Designing a minibinder against biopolymer transporter Tol

The target is biopolymer transporter Tol from a Planctomycetaceae bacterium, possibly just one domain of it.

Target sequence: MASSQRQRQFSWVISLGLLAVTCQPASTAEPQQLTRDGQLKFSPTFINGGRKLVFSAHNQPKRVSIIELDLATGKQSLHYPVGSDSQFDIAVSRDGTFECFARSGGIRQLSLVIRNLVTKKETLFHPPGALRSTIRTPRFTPDNKRIVMTINAPGGQQIISMNLQGKDVRKLTASNGINGWADISPDGRTIVFSSSRNGALDLWLMDANGENQRQLIHSARRDIYPTWSPDGQRIAFTSARDGNQEIYIVDRDGNNLRRLTRHPERDSFPVWHPDGQRLLTISERRGRFDFYLWDVSTTAALDTP

Starting binder, 65 residues: MEVFKGLTKEDAEFAESPWDLREIVIDKSGVDELTDEEEKALLKILKAVDLDDDEFSEFIEELAK

Modelled complex:
Amino acid sequence: MASSQRQRQFSWVISLGLLAVTCQPASTAEPQQLTRDGQLKFSPTFINGGRKLVFSAHNQPKRVSIIELDLATGKQSLHYPVGSDSQFDIAVSRDGTFECFARSGGIRQLSLVIRNLVTKKETLFHPPGALRSTIRTPRFTPDNKRIVMTINAPGGQQIISMNLQGKDVRKLTASNGINGWADISPDGRTIVFSSSRNGALDLWLMDANGENQRQLIHSARRDIYPTWSPDGQRIAFTSARDGNQEIYIVDRDGNNLRRLTRHPERDSFPVWHPDGQRLLTISERRGRFDFYLWDVSTTAALDTP
Amino acid sequence: MEVFKGLTKEDAEFAESPWDLREIVIDKSGVDELTDEEEKALLKILKAVDLDDDEFSEFIEELAK
């Protein structure tokens, strides 16, 4: 009686209780904390098949450096030698032979550095603009032939494409306001980006050549930092739609929107691990900014927002 | 902190980091550098971009006095 009824009751209650728990799984799914230094960080990306992170950090009071974190040891080191200029927003080509990053000695002294890691040759791109130059979130196309990035332009921020020599510059957006945080699908055919063209920053899609621009997601608050999953089927992004910044995941067709993180403090800047099963965030906890790694292999079972 | 007077939500949305916002504030205000207290305020301003336009303006007005 007791063991059989308790097992039937626990099995039935566990099934319903697991359904209730799986209806609210975010509170029980603990991320792996990857750093504990609390240093302000931004623009991370995985390298070496997910064995390392590279990211921008304030390691000096008024300067940004690119830092490398070895995920097996927890050791941090400079990715590039420290100079007088700030270095930020690193991107790495899919084949690992090129890197690019923004380098700035001040608001009017901005360039994108494109570095061939085999030859050590550098190419510079100087964005137009006399007063407030911007370079944000450069991304290599998967074929390693072009870079897509946000620059400041007349009427606001615009997304451009160029070759690895900093030439053949093509403007992909033209609407007034902010167009930025572009990420290119793994097959190279589709770009997801944030645009303020309809008021609030929302997620939009376009073909890699800038054609067929269409809204993917709308909310009354900012939707930013969109990023493709490695299989190209989902987009992770940051949204303040439910109060503070949290991480959401949506299918590429705009369906099945789900909230990943539910902390009272900010979770932002999602980056997919190359395995497609984990998601990196920059998360603030009691004024400290650290990297967290979330298991999202079961996000199809999480709540819809 | 008068250096933040007139800072707009669009200014802060272009600035993704305290480093970027510092450069914008220095350019707009004309000061040579920010005080330590002003430096600490940069992150608060960046977080305030989640507010609506009126709330942001009120936040900046209070911060700038």

The site spans strands and loops, mixing aromatic target residues such as F88 and W181 with basic ones such as R136, R222 and R266. Every structure and every verdict on binding here comes from computation, not experiment. Each design alters binder residues in the parent, the best design so far, beginning with the starting binder.

1. What do S17->E and K47->R do? Binder S17 rests on target F42, while K47 forms a salt bridge with target E284 and meets R266 through packing and a backbone hydrogen bond. The design ranks worse. E17 still touches F42 and R47 keeps the bridge, but the lost contacts with R266 may account for the decline.

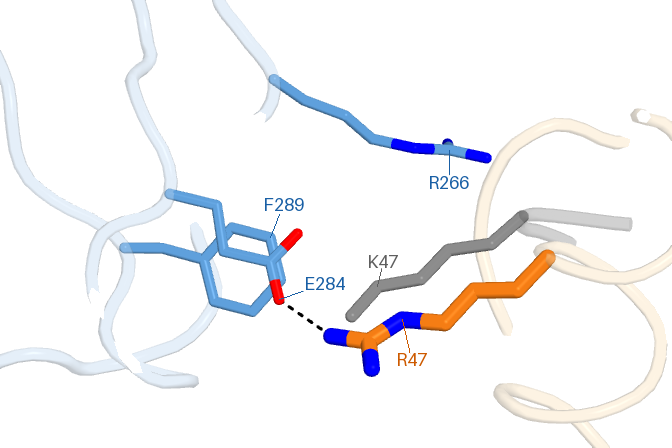
K47->R near target R266, E284 and F289, with the old side chain gray, the new one orange and target residues blue. These views use one predicted model apiece and draw its polar contacts as dashes; the description keeps to bonds found in a majority of the models.

2. How does the parent respond to D11->K, K47->E, D50->V and D52->R? Binder D11 has no lasting contact, D52 grazes target R221, K47 pairs with E284, and D50 bridges R222 and R266. Binding is predicted to be far weaker, with no reliable placement on the target. Two favorable charge pairings are removed at once, a plausible cause.

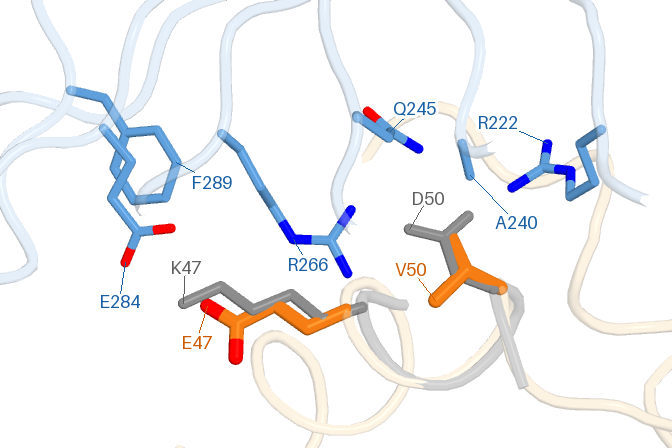
D50->V and K47->E, overlaid on the parent's pose, with target R222, R266 and E284.

3. What about E16->N with K47->S? Binder E16 hydrogen-bonds to target W181 and lies against R136 and Y225, close to the like-charged D89; K47 pairs with E284. This design ranks far worse, and its binding mode is uncertain. Both new side chains are shorter and may fail to reach the old partners.

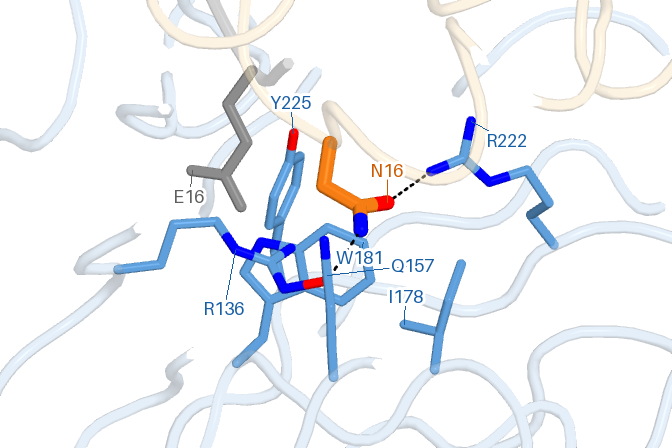
E16->N with target R136, W181 and Y225.

4. Next come E13->H, F14->Y, E16->S and V49->W: how do they fare? Binder E13 and V49 touch target R222, the former through a salt bridge; F14 lies against R132, Q157 and I178; and E16 bonds to W181. The predicted effect is strongly negative. No dependable pose emerges, so the cause cannot be traced among the four.

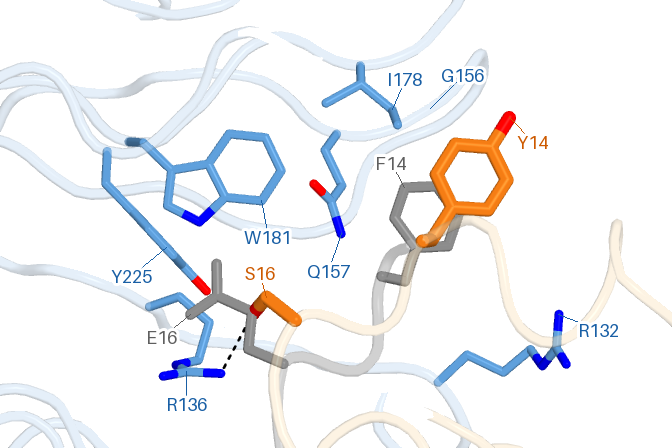
F14->Y and E16->S with target Q157, I178 and W181.

5. What follows from R22->D and E33->Y? Both binder residues meet target K62, R22 by packing and E33 by a salt bridge. The design is predicted to bind far more weakly and has no clear docking position. An acid near a lysine might seem attractive, but it apparently cannot compensate for the two side chains removed.

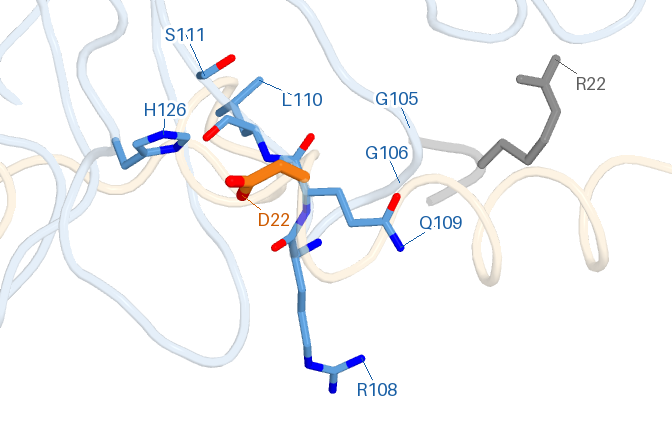
R22->D, overlaid on the parent's pose, with target R108, Q109 and L110.

6. How do E16->Q and D27->E compare? Binder E16 sits by target W181 and the acidic D89, and D27 pairs with R108 from helix 1. The design ranks better and becomes the parent. Q16 hydrogen-bonds to target S43, D89 and W181, while E27 switches to R132. The amide likely helps by keeping glutamate's reach while turning repulsion from D89 into a hydrogen bond, though E27 may contribute.

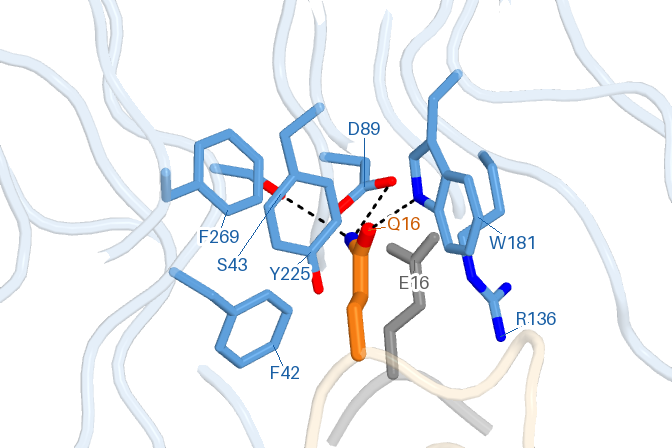
E16->Q with target S43, D89 and W181.

7. What happens with R22->K and K47->M? Binder R22 leans on target K62, and K47 lies along R266 while pairing with E284. The design is predicted to bind far worse. The pose moves, K22 has no lasting contact, and M47 settles against target Q245, R266 and F289. That packing seems a poor replacement for the salt bridge and the contact with K62.

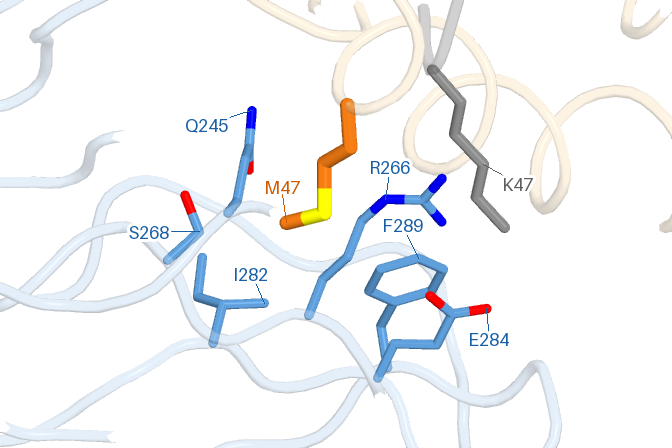
K47->M with target R266, E284 and F289.

8. What is the effect of W19->E and E39->D? Binder W19, in helix 1, nestles among target V64, S86, F88 and S104, whereas E39 only brushes K62. The design ranks far worse, with no trustworthy pose. Replacing a large aromatic ring with a charge on this partly hydrophobic patch is the likelier cause.

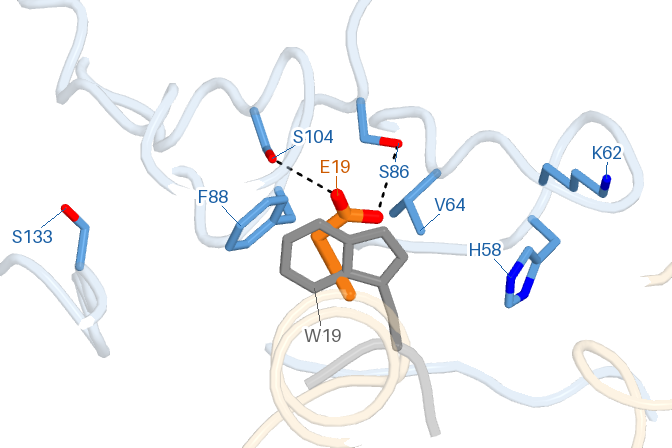
W19->E with target V64, S86, F88 and S104.

9. Where do E10->K, A12->V, F14->Y and E23->Q lead? Binder E10 and A12 have no lasting target contact, E23 skims the region around target I107, and F14 lies against T134, R136, T150, Q157, I178 and W181. Binding is predicted to be tighter, and all four carry forward. Y14 keeps its neighbors except R136 and T150, and the other three make little or no contact, so the contacts do not explain the gain.

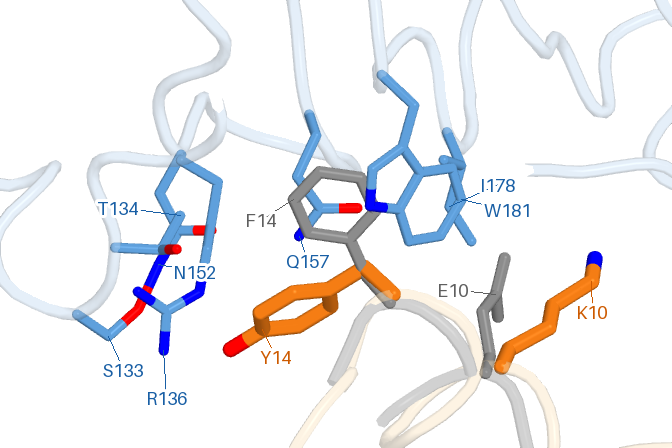
F14->Y and E10->K with target T134, Q157, I178 and W181.

10. How does the interface respond to S17->F and V49->W? Binder S17 touches target F42, and V49 touches R222. The predicted effect is large and negative. F17 additionally reaches R136 and W49 stays on R222, but the pose shifts and binder Q16 loses its bonds to S43 and D89. The added bulk probably pushes the loop out of position.

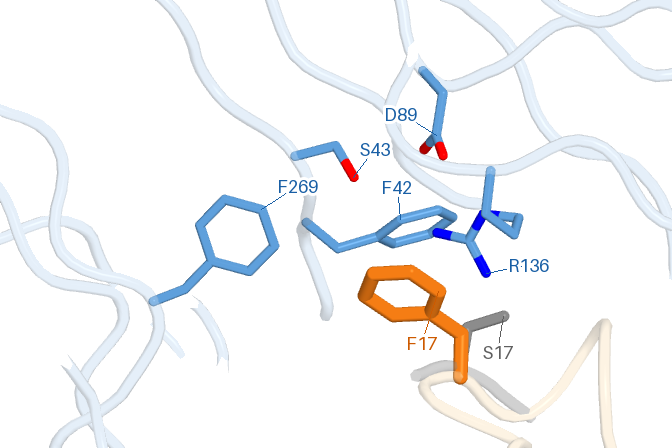
S17->F with target F42, S43, D89 and R136.

11. What comes of E13->D and L43->M? Binder E13 rests on target I178 and L201 and makes a backbone hydrogen bond to R222; L43 rests on F289. The design ranks worse. D13 gains a salt bridge with R222 and M43 adds target L40, but the shorter acid no longer touches L201. That lost packing, or methionine's flexibility, may outweigh the additions.

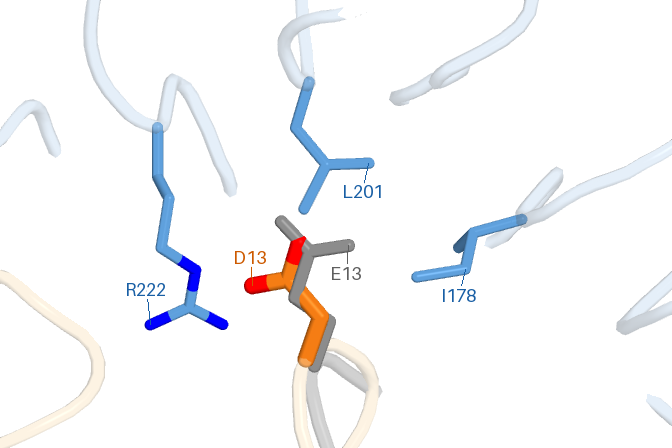
E13->D with target I178, L201 and R222.

12. What about R22->Q, E33->D, E39->I and A48->G together? Binder E39 lies against target K62, which R22 and E33 only graze, and A48 has no lasting contact. Predicted binding is far worse, and the binder cannot be placed with confidence. The surroundings of K62 change on three sides, and glycine may also loosen helix 2.

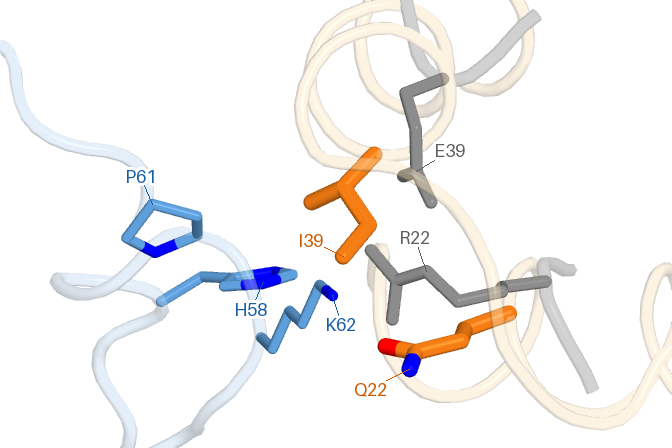
E39->I and R22->Q with target H58, P61 and K62.

13. How do W19->F, R22->V, E39->Y and A48->R perform? Binder W19 sits on target F88 and S104, E39 and more faintly R22 meet K62, and A48 makes no regular contact. The design ranks far worse. F19 touches V64, S86, F88 and S104, and Y39 gains a hydrogen bond to H58. However, V22 leaves K62, binder Q16 loses target D89 and binder K47 loses target R266, losses that may matter more.

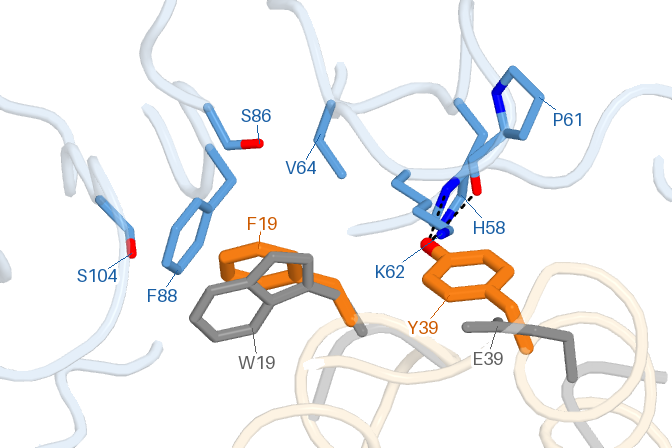
W19->F and E39->Y with target H58, K62, F88 and S104.

14. What do A15->L and I45->L bring? Binder A15 just brushes target R222 and Y225, while I45, in helix 2, has no lasting target contact. The design is predicted to bind far more weakly. Neither leucine engages the target, and binder W19 even regains S86. The contacts offer no explanation, though the binder's own packing could be disturbed.

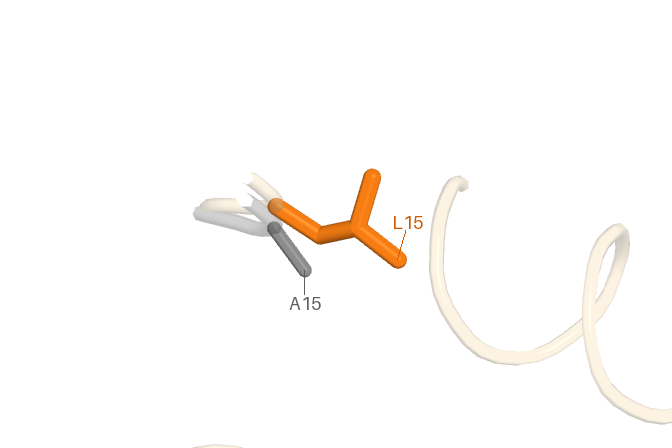
A15->L, with no target residue near enough to draw.

15. And L21->I with S57->N? These binder residues sit in helices 1 and 3, neither in regular contact with the target. The design ranks better and becomes the parent. The new residues also stay off the target, so any benefit is presumably indirect.

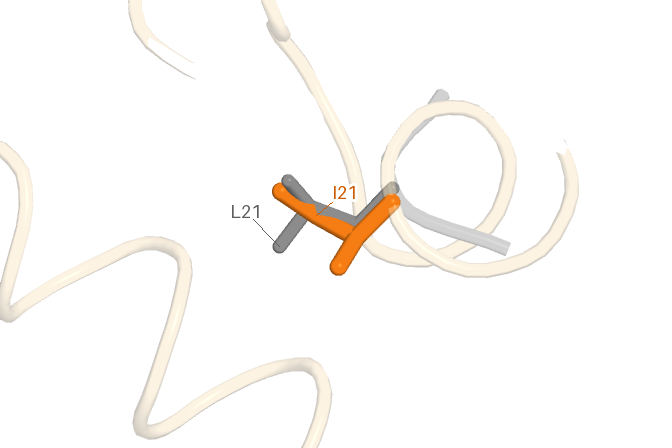
L21->I, with no target residue near enough to draw.

16. What results from D20->S and E55->Q? Binder D20 forms a salt bridge with target R136, and E55 forms one with R221. The predicted effect is strongly negative. S20 retains a hydrogen bond to R136, Q55 loses its partner, and binder E13 and Q16 each shed contacts. Neutral side chains appear to be poor stand-ins for at least one of these acids.

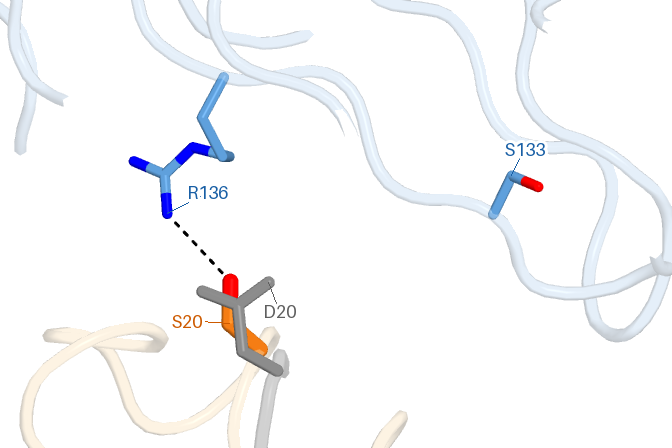
D20->S with target S133 and R136.

17. How do Q16->E and Q23->F fare? Binder Q16 hydrogen-bonds to target S43, D89 and W181, and Q23 has no lasting contact. The design is predicted to bind worse. F23 reaches I107 and E16 gains a salt bridge with R136, but E16 again puts a negative charge beside D89. Together with design 6, this suggests that the amide suits this spot better, although neither design isolates it.

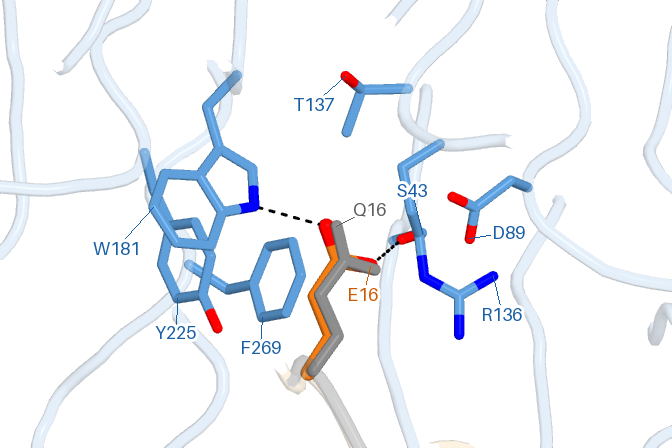
Q16->E with target D89, R136 and W181.

The best overall is design 15, which ranks far better than the start and has a confidently predicted interface. It carries E10->K, A12->V, F14->Y, E16->Q, L21->I, E23->Q, D27->E and S57->N.

Final binder: MEVFKGLTKKDVEYAQSPWDIRQIVIEKSGVDELTDEEEKALLKILKAVDLDDDEFNEFIEELAK

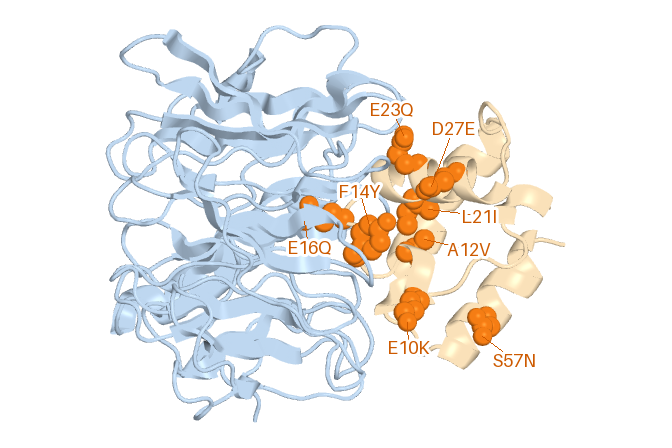
The final complex, with the target pale blue, the binder pale orange and side chains that differ from the start as orange spheres.

What does this target want? Every design combines substitutions, so preferences at single positions are inferences. The predictions favor acids facing the target's arginines: binder D20 at R136, D50 at R222 and R266, and E55 at R221. They favor lysine at binder position 47, which pairs with target E284 while lying along R266, and glutamine at 16, which can hydrogen-bond to S43, D89 and W181.

For packing, the predictions favor binder W19 on the patch around target V64 and F88, an aromatic ring at 14 against Q157 and I178, E13 reaching L201, and L43 on F289. Binder R22, E33 and E39 are best kept around target K62.

The predictions argue against an acid beside target D89, against stripping out the salt bridges, and against bulky replacements for binder S17 and V49. Extra contacts alone do not ensure a better rank, and even mild substitutions with little target contact can move predicted binding either way.